The site on this target, the putative GNAT-family toxin of an Actinomyces toxin-antitoxin system, poses a problem of mixed chemistry. Small and branched hydrophobic side chains lie among serines, threonines, an arginine and exposed backbone, and a binder has to cover the greasy parts without stranding the polar ones away from water. The candidate is a helical minibinder of 72 residues. All structures and binding outcomes here are predictions, with no experimental measurements behind them.

Target: MTTPPSGEPPEQLSVRPLRADDDASSFSCGYATLDTWLHKHAWNSQRRRTAATQVLLADTAEPAGHSPILGYYSLASTSITTDELPRRLSRGQIAVLPAILLARLAVDQRLHGRGVGGALLSHAVRTADHAGRVVAARLLVVDAIDDQAASFYQHHGFIPLSRGHSRRRLAAVISHLI

Starting binder: MSEEERKQFEKFFKNVYKQAKKLKKKGLISEETLKKMKEKMEEVLKTGDEEEFAELAEELILFFILLMMSLQ

The predicted pose of the binder on its target:
């Protein structure tokens, strides 16, 4: 039996909701704000229903709370104005649309360069699709932390909302991403 | 808030309530939750306040995100 080479994801990764006893202490994705949010705020946000966080873990035989978190994403909600939307995303009807927000997506530096970010995004999109079908929310919005993140989202089919508030906000019709 | 915007929020709330009723019938949310949801919608609709409409819509979306996650 061989261990995966350094820089490759473990063969057995899974995604599940954050639990109170999950160990975030070693998580480091290269962005202090994303590390700090997971360390200090994610569980409280889960309990208070202000954000919904899913965590990426290696499947091991260890008891809950002993597997380190290797990635996470957080879904939330937001409102977006149609004047922020390019025409291909607009329904052309109302000024304000409720939307699902991918507020945060981060992968531990141990797993960078291995396609884990794209896999985690795919999981986030499927989760958003399931919820969006129930509430008829058709848009998924992201706020990219920098230009590299913005390029990552554009590669995955998100369209920049360059008019309006932020050059780093992007959106997609959820069904077009699956 | 424009009349069109108000009507779109009302349509959104009506759809959410319809979906919540289906989930209650399946045993996935309680009658108490459904009653509180309707009461909050009625309260917010009386205000005519765009910020309160948007806040309720965001709260409802997140409620269903968390519910769907719990069913995984």
């Amino acid at each position: 039996m061989t261990t995966p080479p350094s820089g490759e994801p473990p063969e057995q990764l899974s995604v599940r909701p954050l639990r109170a006893d999950d160990d975030a202490s070693s998580f480091s994705c290269g962005y202090a704000t994303l590390d700090t949010w997971l360390h200090k705020h994610a569980w409280n946000s889960q309990r208070r229903r202000t954000a919904a966080t899913q965590v990426l873990l290696a499947d091991t035989a260890e008891p809950a709370g002993h597997s380190p978190i290797l990635g996470y994403y957080s879904l939330a909600s937001t409102s977006i104005t149609t004047d922020e939307l390019p025409r291909r995303l607009s329904r052309g009807q109302i000024a304000v649309l409720p939307a699902i927000l991918l507020a945060r997506l981060a992968v531990d530096q141990r797993l960078h360069g291995r396609g884990v970010g794209g896999a985690l995004l795919s999981h986030a999109v499927r989760t958003a699709d399931h919820a969006g079908r129930v509430v008829a929310a058709r848009l998924l919005v992201v706020d990219a932390i920098d230009d590299q993140a913005a390029s990552f989202y554009q590669h995955h089919g998100f369209i920049p909302l360059s008019r309006g508030h932020s050059r780093r906000r992007l959106a997609a019709v959820i069904s077009h991403l699956i | 808030m424009s009349e069109e915007e108000r009507k779109q929020f009302e349509k959104f709330f009506k759809n959410v309530y319809k979906q919540a009723k289906k989930l209650k019938k399946k045993g996935l949310i309680s009658e108490e939750t459904l009653k509180k949801m309707k009461e909050k919608m009625e309260e917010v609709l009386k205000t005519g306040d765009e910020e309160e409409f948007a806040e309720l819509a965001e709260e409802l979306i997140l409620f269903f995100i968390l519910l769907m996650m719990s069913l995984q």

## Round 1

Phe9 to Leu and Ala57 to Phe alter the binder's first and third helices, where they meet target Val96 and Pro98, respectively. Predicted recognition is poorer than for the starting design. The binder sits differently, and neither new residue keeps a stable contact, perhaps because the redistributed bulk no longer fits.

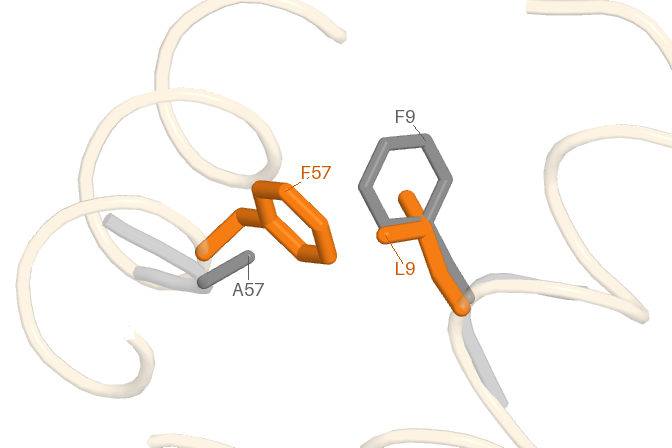
Phe9 to Leu and Ala57 to Phe, with the old binder overlaid on the new pose, old side chains gray and new ones orange; target residues, blue elsewhere, are too distant to draw. Each close-up shows one of several predicted models, with close polar atoms joined by dashes; the description keeps to bonds found in a majority of the models.

## Round 2

The swaps are Gln8 to Leu, Leu23 to Glu and Met69 to Gly. Gln8 rests on target Ile94, Leu23 grazes Val134, and Met69 covers target Pro17, Ala52 and Gln54. Once these are in the sequence, predicted affinity is far lower. Gly69 makes a backbone hydrogen bond to Gln54, but Leu8 hardly reaches Ile94, Glu23 makes no lasting contact, and packing on target Ala95, Val96 and Pro98 disappears. Glycine may loosen the helix, though its effect is not isolated.

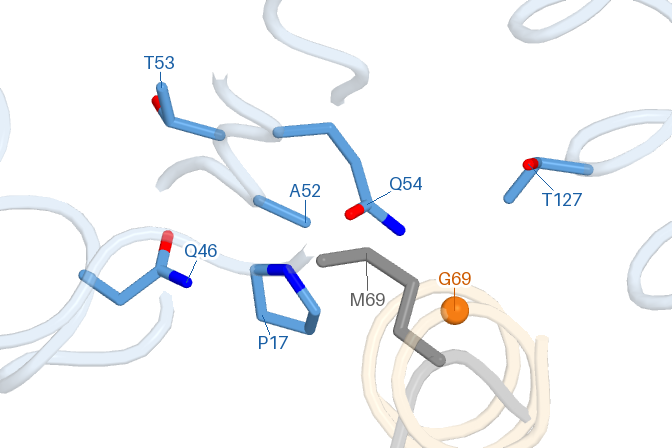
Met69 to Gly, with target Pro17, Ala52 and Gln54.

## Round 3

Glu5 to Met, Gln8 to Val and Val16 to Phe change first-helix residues lying on target Ala95, Ile94 and Val135. We'd expect binding to be much weaker than the working design's. Met5 and Phe16 keep their partners, but Val8 disengages, and binder Phe9 leaves target Val96. The larger ring at 16 may displace the helix.

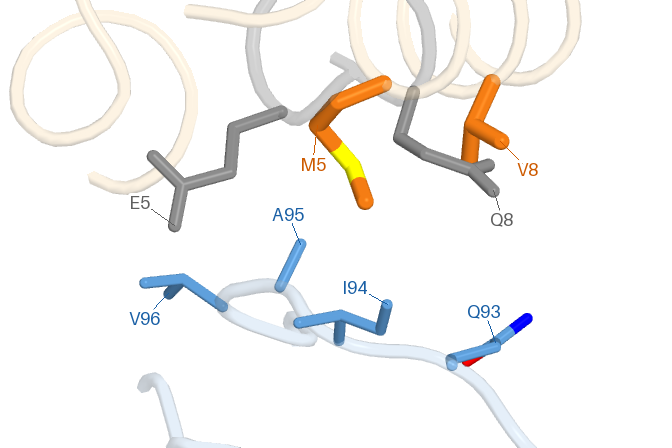
Glu5 to Met and Gln8 to Val, with target Gln93 through Val96.

## Round 4

Ala54 to Phe, Glu58 to Ile and Ile61 to Pro all fall in the third helix. Ala54 brushes target Ser79, Glu58 hydrogen-bonds to target Ser77 and Ser79, and Ile61 lies against target Ser77, Pro98 and Ala99. The computed consequence is that binding worsens sharply. No reliable pose emerges. Proline, which lacks the amide hydrogen a helix needs, is a plausible cause.

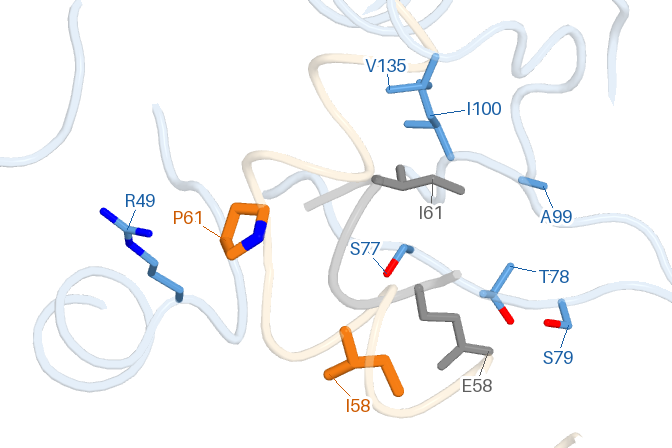
Glu58 to Ile and Ile61 to Pro, overlaid on the earlier pose, with target Ser77, Ser79 and Ala99.

## Round 5

This round combines Val16 to Asn, Glu58 to Leu and Met68 to Ser. Val16 touches target Val135, Glu58 the target strand from Ser77 to Ser79, and Met68 target His130, Ala131 and Val134. The variant is predicted to perform far worse than the working design. Asn16 adds a hydrogen bond to the Val135 backbone, but Ser68 loses Val134 and Leu58 loses the bonds to Ser79. Leucine's side chain cannot hydrogen-bond, which may be part of the cost.

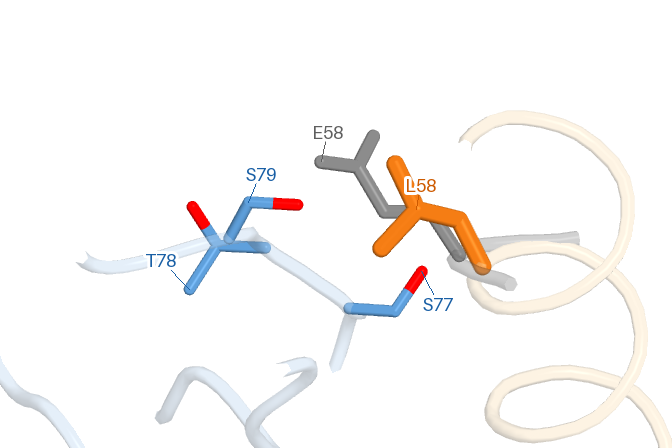
Glu58 to Leu, with target Ser77, Thr78 and Ser79.

## Round 6

Gln8 to Val, Glu50 to Phe and Ala57 to Phe replace residues that respectively touch target Ile94, skim Val96 and rest on Pro98. Modelled recognition is much poorer. All three new residues pack against those partners, with Phe57 also reaching target Ser79, but binder Glu58 loses its bond to that serine's backbone and Phe9 leaves Val96. A ring at 57 may crowd the strand.

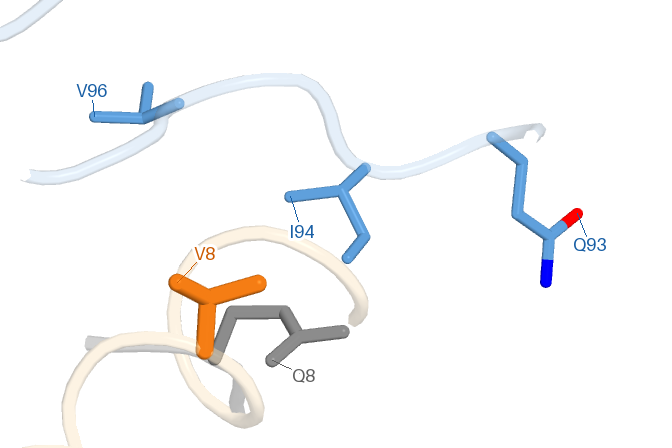
Gln8 to Val, with target Gln93, Ile94 and Val96.

## Round 7

Glu50 to Met changes a marginal contact with target Val96, and Met68 to Ala shortens the side chain over target His130, Ala131 and Val134. With both in place, computed affinity is essentially unchanged, and the working design stays. Met50 has no steady partner, Ala68 touches only Ala131, and binder Met69 shifts from target Pro17 to Leu75 and Thr127. The long side chain at 68 appears dispensable here.

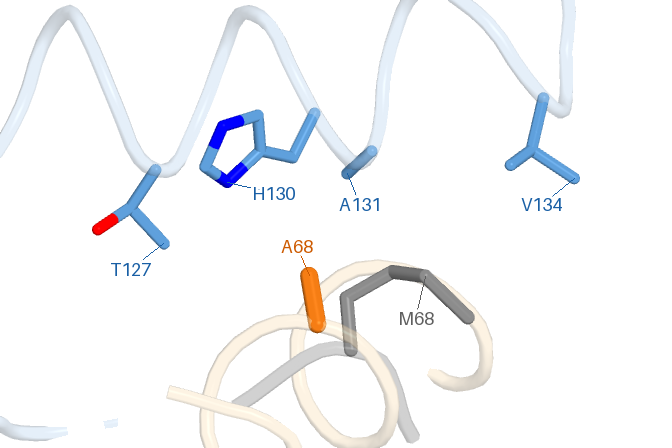
Met68 to Ala, with target His130, Ala131 and Val134.

## Round 8

Val16 to Asp and Met68 to Leu both face the target helix, at Val135 and at His130, Ala131 and Val134. For this variant, we'd expect weaker binding than the working design's. The pose changes, leaving Asp16 unengaged and Leu68 just brushing target Glu84. The cost of burying a carboxylate against valine could explain the move.

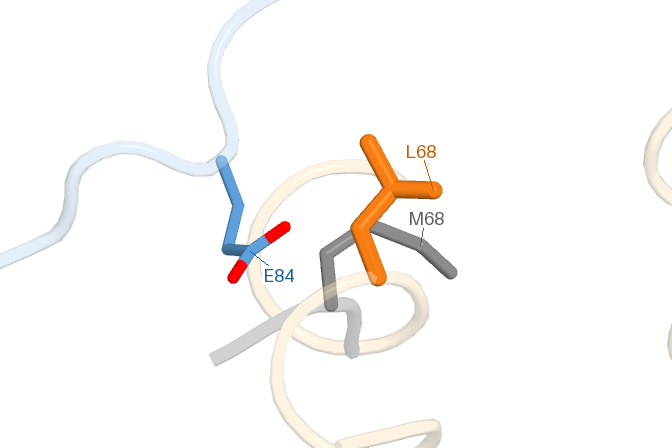
Met68 to Leu, with the old binder overlaid on the new pose near target Glu84.

## Round 9

The swaps are Gln8 to Thr, Gln19 to Ala and Leu66 to Lys. The glutamines touch target Ile94 and Val134, while Leu66 lies on target Arg49 and Ala52. Their predicted consequence is that binding worsens. Those contacts all survive, and Lys66 adds hydrogen bonds to the target backbone at Gln46 and Ala51, so the contacts do not explain the decline. Repulsion between lysine and Arg49 is one possibility.

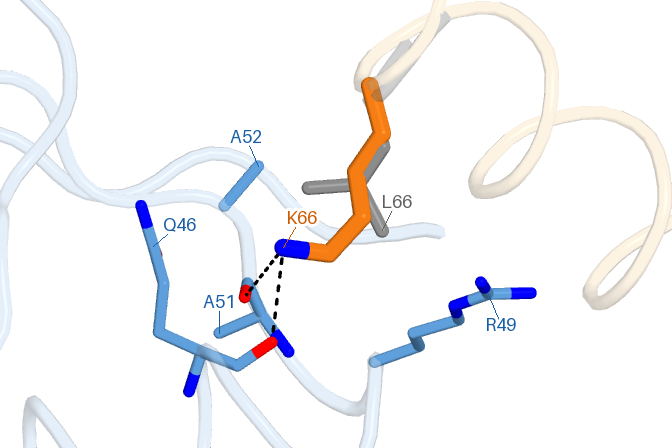
Leu66 to Lys, with target Gln46, Arg49, Ala51 and Ala52.

## Round 10

Glu58 to Gln, Leu62 to Asn and Met68 to Leu alter contacts with the target's Ser77 strand, its loop from Arg49 to Ala51, and its His130 helix. In the model, the variant performs worse than the working design. Gln58 loses the bond to the target's Ser79 backbone, Asn62 trades packing for hydrogen bonds to Arg49 and Ser77, and Leu68 keeps methionine's partners. The new bonds may not repay the cost of stripping water from asparagine.

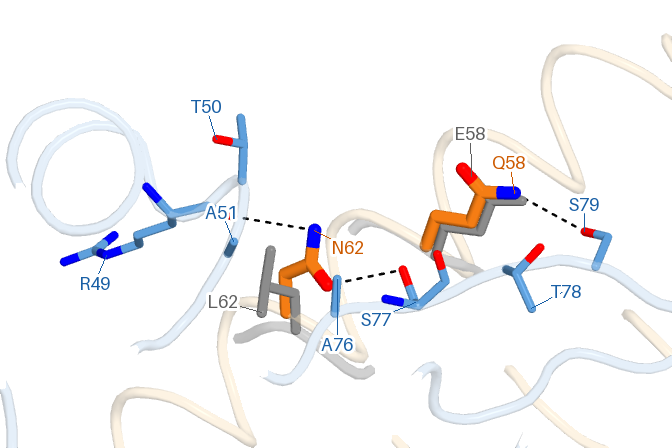
Leu62 to Asn and Glu58 to Gln, with target Arg49, Ser77 and Ser79.

## Round 11

Leu62 to Ile reshapes the side chain on target Arg49, Thr50 and Ala51, while Met68 to Lys puts a charge by target His130, Ala131 and Val134. Predicted recognition is far poorer. There is no dependable pose to interpret, though either branching near the backbone at 62 or a partly buried charge at 68 could be responsible.

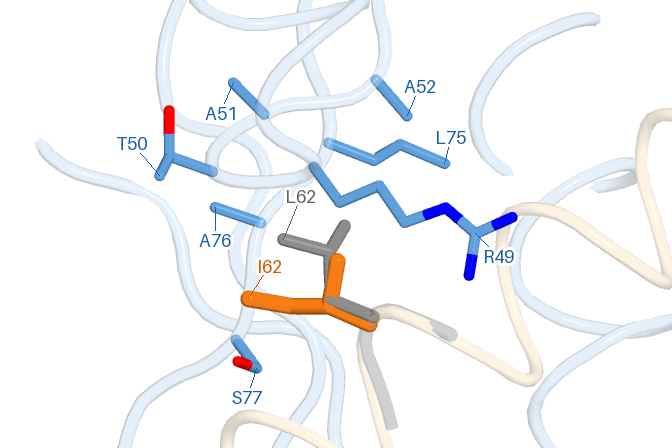
Leu62 to Ile, overlaid on the earlier pose, with target Arg49, Thr50 and Ala51.

## Round 12

Glu4 to Gln neutralizes a residue that grazes target Gln93 and Ile94, and Phe9 to Tyr adds a hydroxyl to the ring on target Val96. Once both are in the sequence, predicted affinity is higher, and this becomes the working design. Gln4 takes over target Ala95 from binder Glu5, Tyr9 keeps Val96, and binder Leu62 and Met69 gain target Ala76 and Thr127, although some other packing lapses. A neutral amide may settle against this loop more easily, but the swaps are not tested separately.

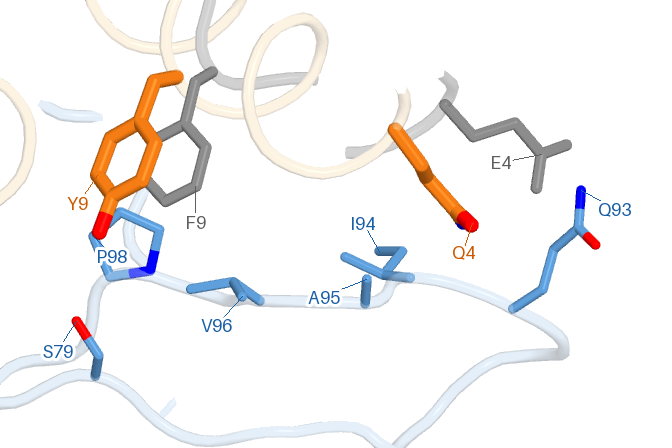
Phe9 to Tyr and Glu4 to Gln, with target Gln93 through Val96.

## Round 13

Next come Asp49 to Thr, Phe64 to Ile and Leu66 to Met. Asp49 sits in a binder loop without a steady partner, Phe64 covers target Val134 and Val135, and Leu66 meets target Arg49 and Ala52. We'd expect stronger binding than the working design's, and all three are carried forward. Ile64 adds target Ala131, Met66 adds target Gln46, and Thr49 remains unengaged. Binder Asn15 now hydrogen-bonds to the Val134 backbone. A closer hydrophobic fit is a likely reason, with no swap singled out.

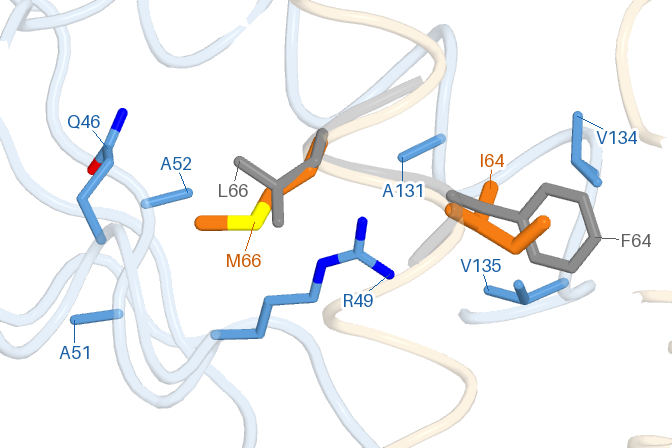
Leu66 to Met and Phe64 to Ile, with target Gln46, Arg49, Ala131 and Val134.

## Round 14

Glu5 to Asp and Ala57 to Gly shorten residues that, in the current working design, rest on target Val96 and Pro98. The modelled consequence is that binding worsens. Asp5 only skims the loop, and Gly57 loses contact. Shorter reach and glycine's weak preference for helices may both contribute.

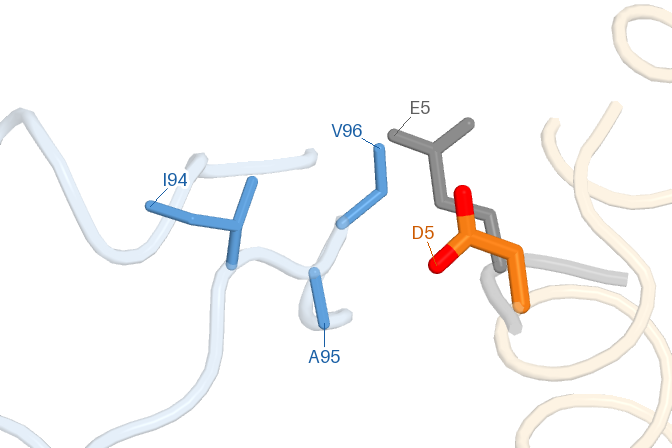
Glu5 to Asp, with target Ile94, Ala95 and Val96.

## Round 15

The swaps are Gln8 to Tyr, Leu62 to Arg and Met68 to Leu. Gln8 now touches target Ala95, Leu62 spans target Arg49 to Ala51, Ala76 and Ser77, and Met68 lies on the target's His130 helix. The variant is predicted to perform on par with the working design and is not kept. Tyr8 reaches target Ile94, Leu97 and Pro98, while Leu68 loses target Val134. Arg62 hydrogen-bonds to Ser77 and the Arg49 backbone while packing against Thr50 and Ala76, so its long stem may partly stand in for leucine.

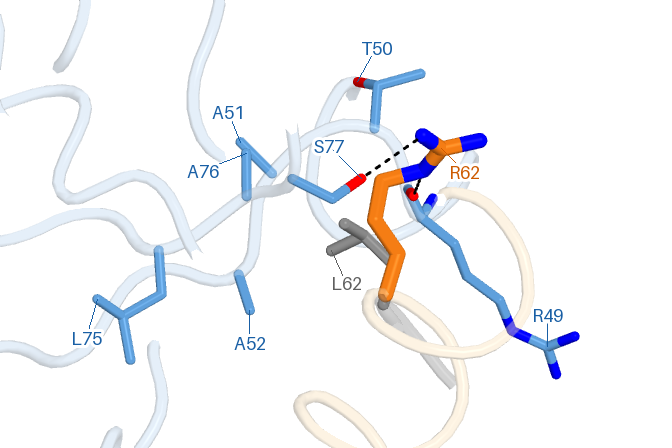
Leu62 to Arg, with target Arg49, Thr50, Ala76 and Ser77.

## Round 16

Glu5 to Gln changes the residue on target Val96, and Met69 to Ala trims the one on target Ala52, Gln54, Leu75 and Thr127. Predicted recognition is intact, with no clear gain, so the working design stays. Gln5 only brushes Val96 and Ala69 keeps just Gln54. New packing by binder Ile61 on target Val135 and binder Gln72 on Thr127 may compensate.

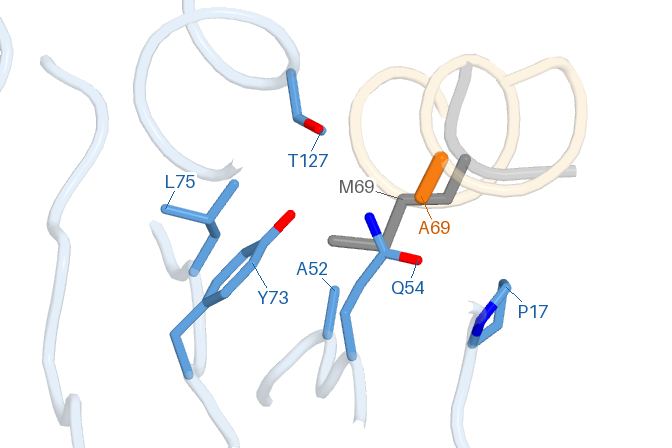
Met69 to Ala, with target Ala52, Gln54, Leu75 and Thr127.

## What the predictions favor

The best design comes from round 13 and is predicted to bind far better than the start. It carries Glu4 to Gln, Phe9 to Tyr, Asp49 to Thr, Phe64 to Ile and Leu66 to Met.

Final binder: MSEQERKQYEKFFKNVYKQAKKLKKKGLISEETLKKMKEKMEEVLKTGTEEEFAELAEELILFIIMLMMSLQ

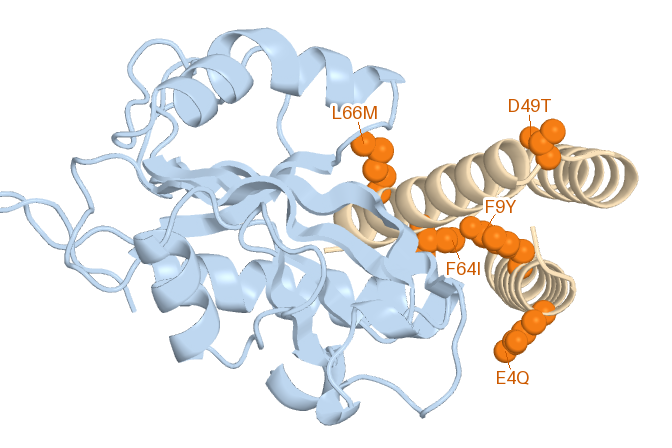
The final complex, with the target pale blue, the binder pale orange and side chains changed from the start as orange spheres.

The predictions favor a largely aliphatic third helix. Binder Ile61 covers target Ser77 and Pro98, Leu62 and Met66 lie around target Arg49, Ile64 meets target Ala131, Val134 and Val135, and Ile65 reaches target Leu75 and Ile100. Beside these, they favor a small alanine at 57 and glutamate at 58, facing the target's serines, while binder Gln72 hydrogen-bonds to target Gln54 and Thr127. On the first helix, they favor a neutral amide at 4, aromatics at 9 and 12 against target Val96 and Pro98, and a compact hydrophobe at 16. Binder positions 68 and 69 each tolerate alanine, and 62 tolerates arginine, in the combinations tried.

Because every round combines swaps, the cautions are inferences. The predictions lean against proline or glycine in the third helix, bulky rings at 16 or 57, polar residues at 16, and lysine at 66 or 68. Added hydrogen bonds do not reliably improve predicted binding, and both gains come from modest changes that preserve the hydrophobic face.